Engineer: The binder covers a mixed surface on its target, a YCII-related domain-containing protein from Actinomycetota: greasy and acidic helix residues, a short loop, and the strand that follows it. All structures and binding effects discussed here are computed, not measured.

Target: MSSVIEYTMHVKPGQYEIVMEAYVDFADRFGESNPTEDLILVTGDPTAGVIRGIGVFTSGDEALDVVSAGMFVDFRDSVADLLAELPVRVDLDLVHVFVK

Starting binder, a 78-residue minibinder: MSIEEKIREIFGKYPNITIYEIEREGELVVVKLSDENGLADIQKAAKELEERYEDLGLVSLIEKKKTGEYVLYIEQNN

Co-folded model of the target and the binder:
């Protein structure tokens, strides 16, 4: 029943730090707005210019998919000129979590 | 030309893309579609749409559902 949303951005050269700072702020605001999100991991590869958010949700959020998409659209608009391609959000099954 | 007609014109150039539905949800246009070539044709079509029709908003999000289908979210500026 838990699901994962993986959001991937490729940033333009020189823009990694600006987009990462904005994305971390967005990720916090998104998590606070979506009570079904149990965990958010933000990862980055500054050499490749890739920023990724991995959110784990208690259950499918289909009833609110459009509302959550709107927040991602607003965020993408705010950094649009800094991205090398369109960001992609992938809906995945949560198969396993290990926390020590 | 309506935003729906613009979308169908641009994406219709790609024989491996099938549009199932185009709907409006508030200020967003939601496009449900498939692409037999993965995301490659969708990325190209989305960029062409933005470049050709500057009065449209951005294709701001591509979502891949567990079913393998895609959903595009487009902000309309007008």
């Amino acid at each position: 029943m838990s699901s994962v949303i993986e959001y991937t951005m490729h940033v333009k050269p020189g823009q990694y730090e600006i987009v990462m700072e904005a994305y971390v702020d967005f990720a916090d605001r998104f998590g606070e707005s979506n009570p079904t999100e149990d965990l958010i991991l933000v990862t980055g590869d500054p050499t490749a210019g890739v920023i990724r958010g991995i959110g784990v949700f208690t259950s499918g959020d289909e009833a609110l998919d459009v509302v959550s998409a709107g927040m991602f659209v607003d965020f993408r608009d705010s950094v649009a000129d800094l991205l090398a391609e369109l960001p992609v959000r992938v809906d995945l099954d949560l198969v396993h979590v290990f926390v020590k | 030309m309506s935003i729906e007609e613009k979308i169908r014109e641009i994406f219709g150039k790609y024989p491996n893309i099938t549009i199932y539905e185009i709907e409006r949800e508030g200020e967003l246009v939601v496009v449900k579609l498939s692409d037999e070539n993965g995301l490659a044709d969708i990325q190209k079509a989305a960029k062409e749409l933005e470049e050709r029709y500057e009065d449209l908003g951005l294709v701001s999000l591509i979502e891949k559902k567990k079913t393998g289908e895609y959903v595009l979210y487009i902000e309309q500026n007008n």

What holds this starting complex together?

Analyst: In the modelled pose, the binder's third strand does much of the work. Its Ile62 and Lys64 share backbone hydrogen bonds with the target's 87-91 stretch, and Leu61 packs among target Tyr7, Ala69, Phe72 and Arg89. Binder Glu63 pairs with target Arg89, and binder Lys66 with target Asp93. Binder Glu75 sits near target Asp74 and Asp77, all three negative. This design is the first reference.

Engineer: Take Lys64Glu/Tyr73Leu. Lys64 packs on target Val90 besides its backbone bonds, and Tyr73, on strand 4, packs on target Ala69. Does the double swap raise, lower or preserve binding?

Analyst: Lowers it, by a large predicted margin, so the reference stays. The pose shifts: Glu64 holds no steady target contact and Leu73 only grazes Leu64. One likely factor is the new negative charge close to target Asp91, but the two swaps aren't separated.

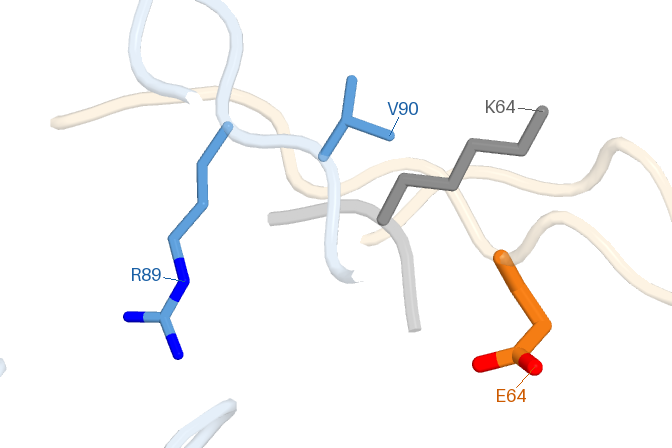
Lys64Glu, with the old side chain in gray, the new one in orange, and target residues Arg89 and Val90 in blue. Each close-up shows one of several predicted models, with close polar atoms joined by dashes; the text goes by what most predictions agree on, which may be fewer bonds.

Engineer: Now Lys64Ser alone, at the same spot over target Val90. Any binding penalty?

Analyst: Yes, a large one is predicted, and the reference is unchanged. The model doesn't place this mutant reliably, so Ser64's contacts are unknown. Serine is short and uncharged, so it probably can't replace lysine's packing or its positive charge.

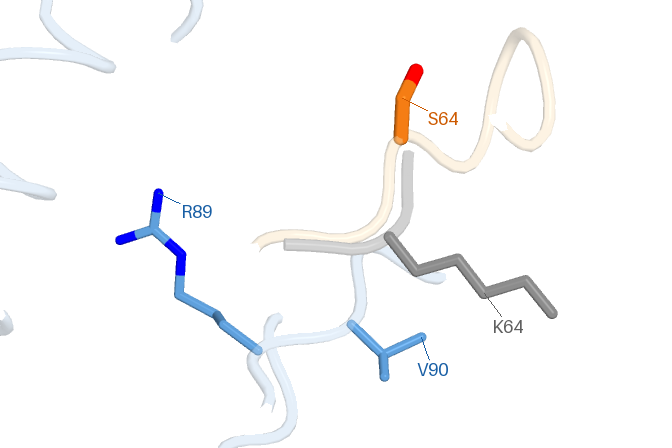
Lys64Ser laid onto the earlier design's pose, near target Arg89 and Val90.

Engineer: Next, Gln43His/Glu50Ile/Lys65Glu. Gln43, on helix 2, packs on target Leu86 and hydrogen-bonds to its backbone. Glu50 lies lightly against target Arg76 and Leu86, and Lys65 against Asp91. What happens to binding?

Analyst: It likely goes down, and far down; the reference stays. No dependable pose emerges to show why. Glu65 would put a negative charge near target Asp91, a plausible problem, but blame can't be divided among three swaps.

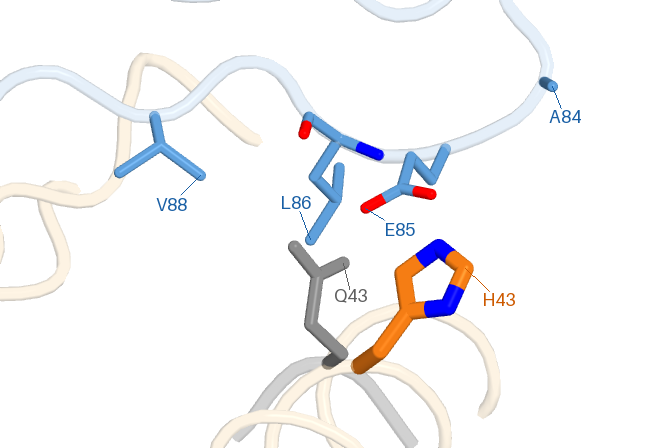
Gln43His, with target residues Ala84, Glu85, Leu86 and Val88.

Engineer: Judge Ile62Glu. Ile62 packs on target Leu86 and makes backbone hydrogen bonds with Pro87 and Arg89. Does binding drop?

Analyst: Yes, it drops sharply in the predictions, and the reference holds. The mutant's pose can't be trusted in detail. The likely reason is a charged side chain where a greasy one met leucine.

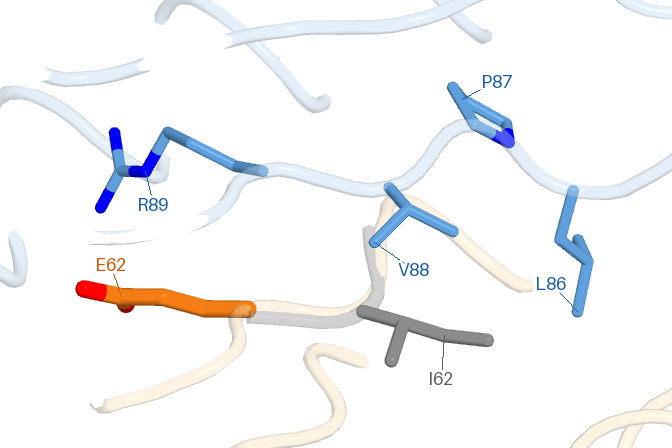
Ile62Glu laid onto the earlier design's pose, with target Leu86, Pro87, Val88 and Arg89.

Engineer: What about Glu63Ala, which removes the partner of target Arg89? Does the mutant bind more tightly than the reference?

Analyst: No; predicted binding is much weaker, and the swap isn't kept. Where Ala63 ends up is unclear. Alanine has neither a charge nor a polar group to offer, which probably costs the contact with Arg89.

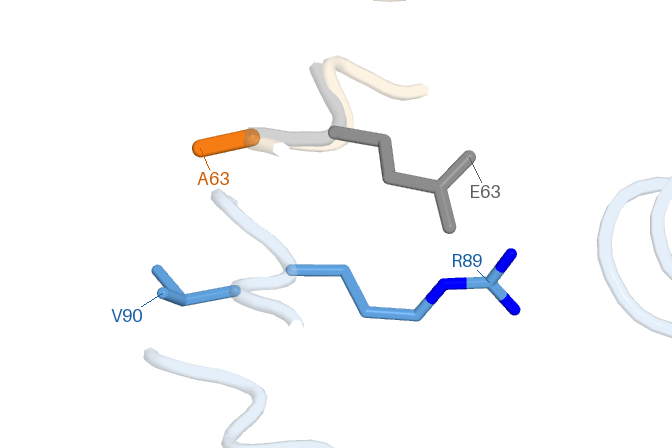
Glu63Ala laid onto the earlier design's pose, with target Arg89 and Val90.

Engineer: Then Val59Ala/Glu63Arg. Val59 packs on target Leu86, and Glu63 still pairs with Arg89. Weaker or stronger?

Analyst: Weaker, by a wide predicted margin, leaving the reference as it was. Again there is no reliable pose. Arg63 would face target Arg89 with the same charge, a likely source of trouble, though the smaller Ala59 may contribute.

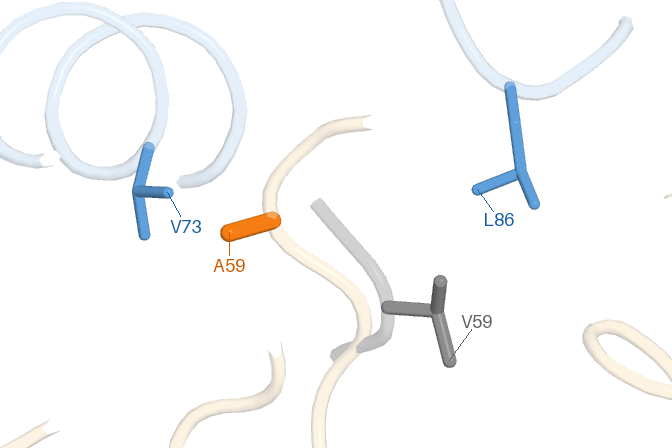
Val59Ala laid onto the earlier design's pose, with target Val73 and Leu86.

Engineer: Glu63Lys tests a positive charge there by itself, again in place of the salt bridge to target Arg89. Does it raise, lower or preserve binding?

Analyst: Lowers it, and the computed loss is large, so Glu63 remains. The new contacts can't be read with confidence, but repulsion between Lys63 and target Arg89 is the simplest inference.

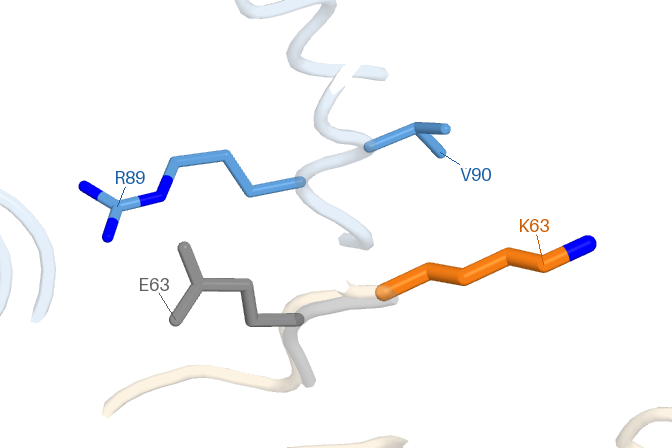
Glu63Lys laid onto the earlier design's pose, with target Arg89 and Val90.

Engineer: Consider Gln43Leu/Lys66Ser/Tyr73Ser. Gln43 bonds to the backbone of target Leu86, Lys66 packs along Asp91, Leu92 and Asp93 with a salt bridge to Asp93, and Tyr73 covers Ala69. Any binding penalty?

Analyst: Yes, a heavy one is expected, and none of the three is carried forward. The complex isn't confidently placed. Ser66 can't form lysine's salt bridge, which probably hurts, but the other two swaps may matter as much.

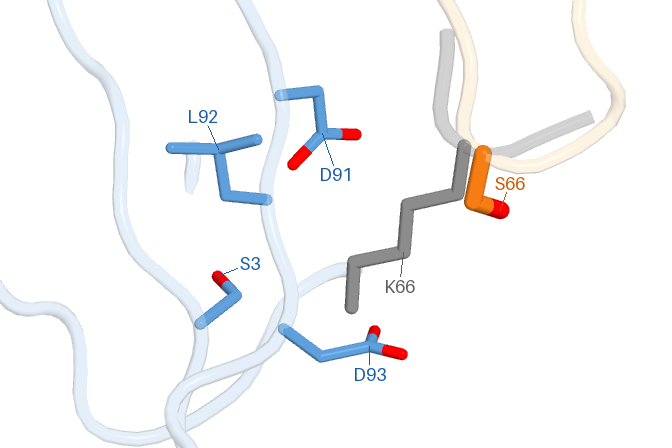
Lys66Ser, with target residues Ser3, Asp91, Leu92 and Asp93.

Engineer: Now Glu50Lys/Lys65Tyr/Glu75Met. Glu50 and Lys65 make only light contact, while Glu75 packs on target Val73 close to Asp74 and Asp77. What happens to binding?

Analyst: It likely falls a long way, so the reference stays. With no firm pose, the contacts don't explain it. Lys50 would bring positive charge near target Arg76, one possible reason among three swaps.

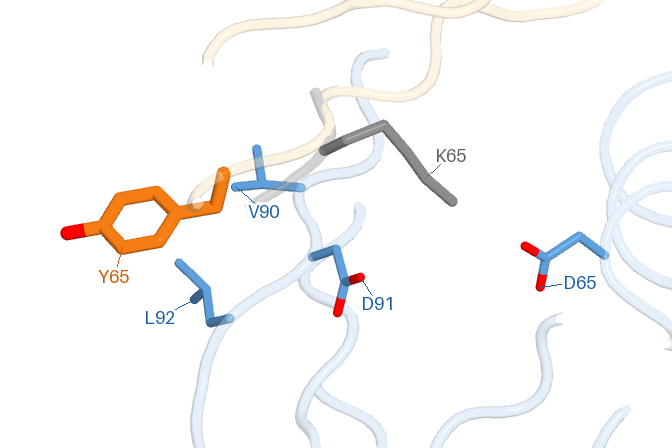
Lys65Tyr laid onto the earlier design's pose, with target Asp65, Val90, Asp91 and Leu92.

Engineer: Judge Ala46Thr/Val59Ser. Ala46, on helix 2, just reaches target Leu86, and Val59 packs on that same leucine. Does binding drop?

Analyst: No, it climbs in the predictions, by a clear step. Both swaps are carried forward in a new reference. Thr46 now packs on Leu86, while Ser59 hydrogen-bonds to the backbone of target Val73 and packs on Asp77. Serine's polarity plausibly suits that spot, but the swaps aren't tested apart.

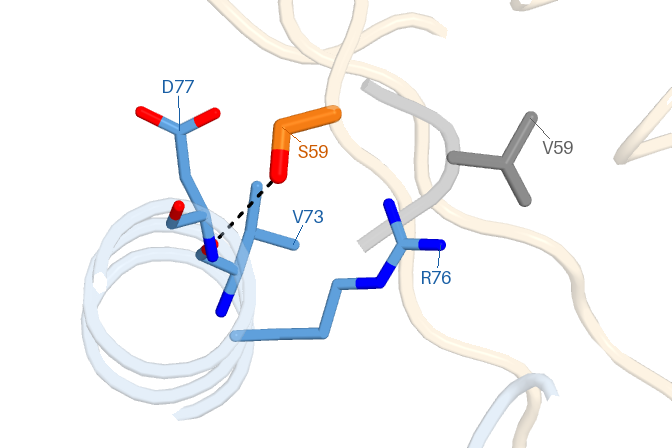
Val59Ser, with the old binder laid onto the new pose, near target Val73, Arg76 and Asp77.

Engineer: From there, Ser59Tyr/Leu61Tyr/Lys66Arg. Ser59 has the contacts just described, Leu61 packs on target Ala69, Phe72 and Arg89, and Lys66 pairs with Asp93. Does this mutant bind more tightly than the reference?

Analyst: No; binding is predicted to be far weaker, and the reference stays. The pose is too uncertain to read. Arg66 keeps the positive charge, so the two bulky tyrosines look likelier culprits, though nothing here proves it.

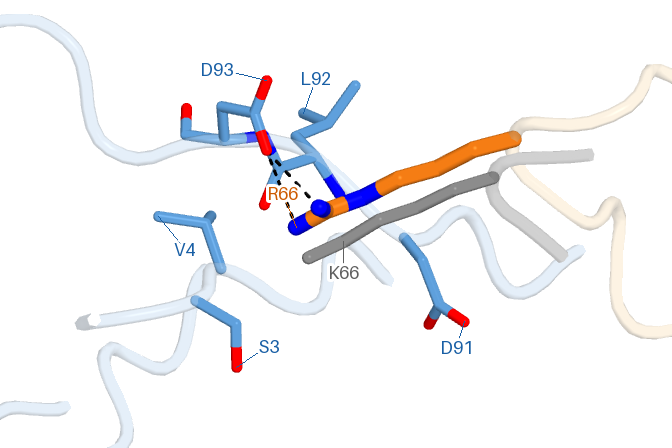
Lys66Arg, with target residues Ser3, Val4, Asp91, Leu92 and Asp93.

Engineer: Thr46Ile/Lys65Arg/Lys66Tyr is next. Thr46 packs on target Leu86, Lys65 lies near Asp91, and Lys66 holds its salt bridge to Asp93. Weaker or stronger?

Analyst: Weaker, by a plain but not extreme predicted amount; the reference stands. Ile46 merely skims Leu86, Arg65 finds no lasting contact, and Tyr66 keeps only Asp91. Tyrosine can't supply lysine's charge for Asp93, a probable part of the loss.

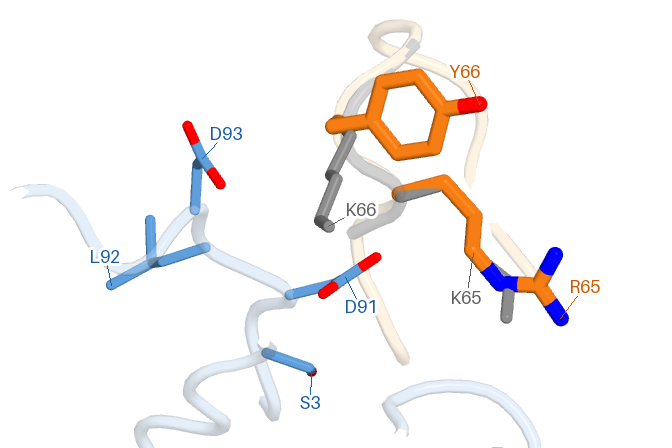
Lys66Tyr and Lys65Arg, with target residues Ser3, Asp91, Leu92 and Asp93.

Engineer: Leu28Phe is a single swap on strand 2, where Leu28 packs on target Val66 and Ala69. Does it raise, lower or preserve binding?

Analyst: Preserves it, as far as the predictions can tell, so the reference keeps Leu28. Phe28 packs on Val66, Gly70 and Val73. One greasy side chain replaces another, which probably explains the small effect.

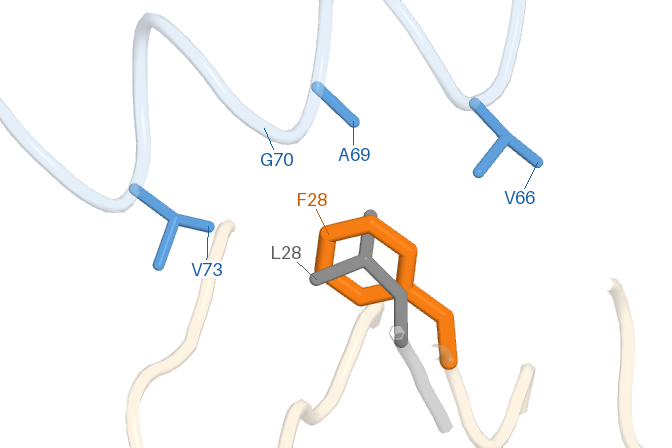
Leu28Phe, with target residues Val66, Ala69, Gly70 and Val73.

Engineer: And Ile62Leu? Ile62 packs on target Leu86 and keeps its backbone hydrogen bond with Arg89. Any binding penalty?

Analyst: None; a clear gain is predicted, and Leu62 joins the new reference. It packs on both Leu86 and Val88 and retains the backbone bond. The same greasy character with a different shape seems to reach more of the target.

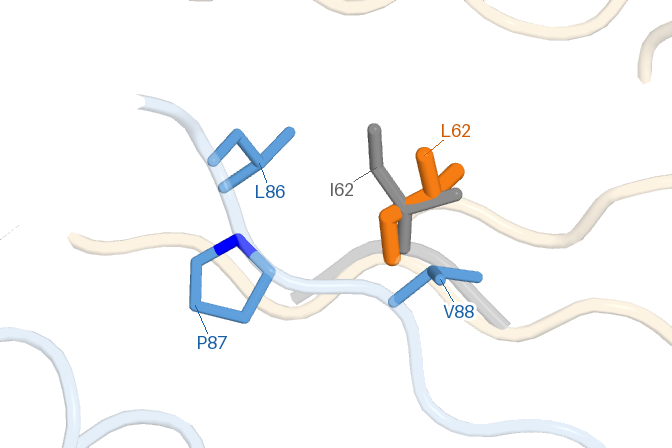
Ile62Leu, with target residues Leu86, Pro87 and Val88.

Engineer: Try Lys64Tyr/Glu75Tyr. Lys64 packs on target Val90 and has backbone bonds with Arg89 and Asp91; Glu75 sits near Asp74, negative beside negative. What happens to binding?

Analyst: It likely goes down steeply, and the reference is kept. Yet Tyr64 retains all of lysine's listed contacts and Tyr75 gains packing on Val73. Those contacts don't account for the fall; losing Lys64's positive charge may contribute.

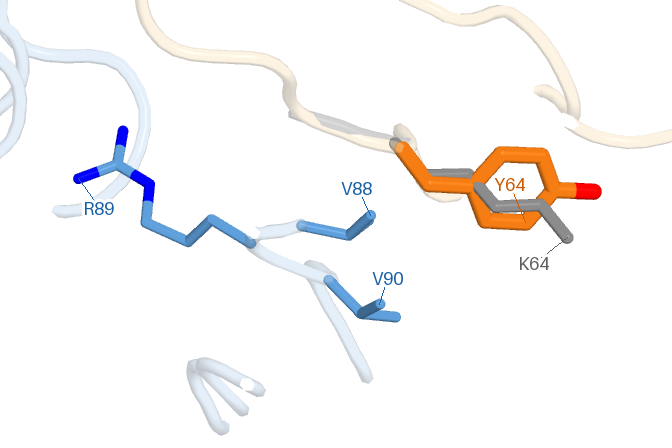
Lys64Tyr, with target residues Val88, Arg89 and Val90.

Engineer: Judge Ser60Ile/Leu61Val/Leu62Ala. Ser60 makes slight contact with target Val73, Arg76 and Leu86; Leu61 packs on Ala69, Phe72, Val73 and Arg89; Leu62 on Leu86 and Val88. Does binding drop?

Analyst: Yes, it drops plainly in the predictions, and the reference remains. Ile60 packs on Leu86, Val61 on Val73, Arg76 and Arg89, and Ala62 still touches Leu86 and Val88. Elsewhere, Gln43 loses its bond to the Leu86 backbone and Glu63 its salt bridge to Arg89. Smaller side chains at 61 and 62 may fill the surface less well, but the swaps are confounded.

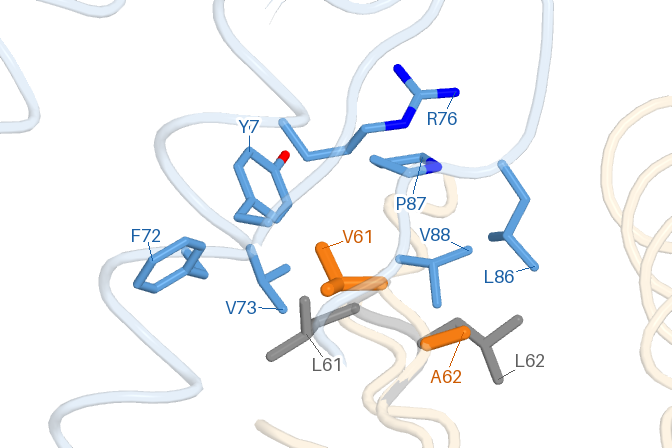
Leu61Val and Leu62Ala, with target residues Tyr7, Phe72, Val73, Arg76, Leu86, Pro87 and Val88.

Engineer: Leu61Phe alone puts a ring against target Ala69, Phe72, Val73 and Arg89. Does it bind more tightly than the reference?

Analyst: No; much weaker binding is predicted, so Leu61 stays. Phe61 packs on the same four residues, though Glu63 loses its packing on Arg89. The contacts explain little; the ring may simply be too bulky.

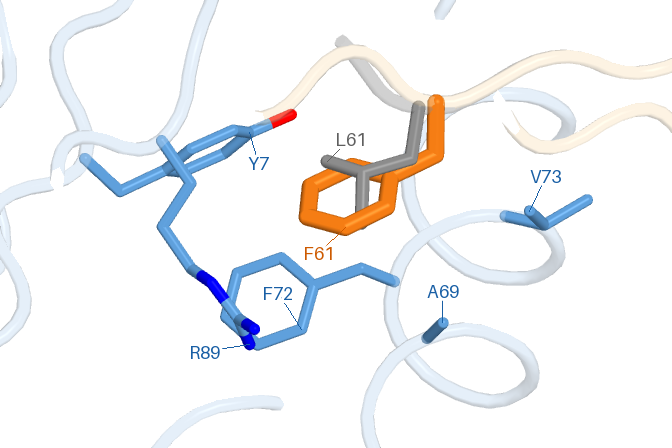
Leu61Phe, with target residues Tyr7, Ala69, Phe72, Val73 and Arg89.

Engineer: Consider Leu61Gln/Glu63Gln/Glu75Lys. Leu61 has those same four neighbors, Glu63 packs on and pairs with target Arg89, and Glu75 lies near Asp74. Weaker or stronger?

Analyst: Stronger, by a clear predicted step, and all three swaps enter the reference. Gln61 packs on Phe72, Val73 and Arg89. Gln63 leaves Arg89 and instead packs on Leu64 and hydrogen-bonds to its backbone. Lys75 packs on Val73 and forms a salt bridge with Asp74. Replacing like charges with opposite ones probably helps, but no single swap can claim the gain.

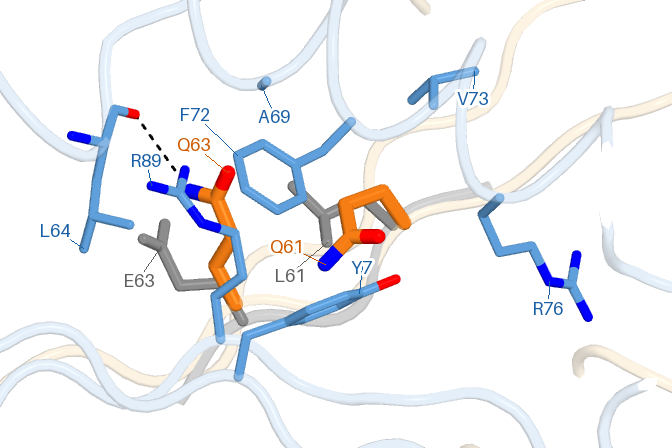
Leu61Gln and Glu63Gln, with target residues Tyr7, Leu64, Ala69, Phe72, Val73, Arg76 and Arg89.

Engineer: Which design is best overall?

Analyst: This reference is, with Ala46Thr, Val59Ser, Leu61Gln, Ile62Leu, Glu63Gln and Glu75Lys. Its predicted binding is far better than the starting design's, and its interface is confidently modelled.

Final binder: MSIEEKIREIFGKYPNITIYEIEREGELVVVKLSDENGLADIQKATKELEERYEDLGLSSQLQKKKTGEYVLYIKQNN

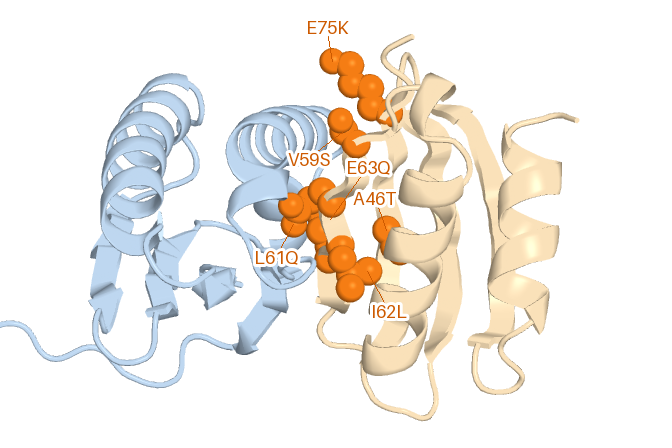
The whole final complex, with the target in pale blue, the binder in pale orange, and side chains that differ from the start as orange spheres.

Engineer: So what does this target want from a binder?

Analyst: The predictions favor a third strand, residues 59 to 64, that keeps its backbone pairing with the target while each side chain suits its neighbor. Position 62 has the clearest lesson: a greasy side chain, leucine over isoleucine, for target Leu86 and Val88, and no charge. Lysine is favored at 64, where every replacement tried is predicted to do much worse, though only serine is tested alone.

Position 61 accepts leucine or, in company, glutamine; avoid phenylalanine, and be wary of tyrosine. At 63, avoid alanine and positive charge near target Arg89. Glutamate works in the earlier designs, and glutamine works alongside its two companion swaps. Serine at 59 and threonine at 46 look useful as a pair.

Around the edges, charge matters. Lysine at 66 suits target Asp93, and lysine at 75 suits Asp74, though neither is tested alone. Gln43 and Tyr73 are best left in place, since their replacements appear only in losing combinations. Position 28 seems tolerant, at least of leucine and phenylalanine. Whether any of these designs really binds remains unknown.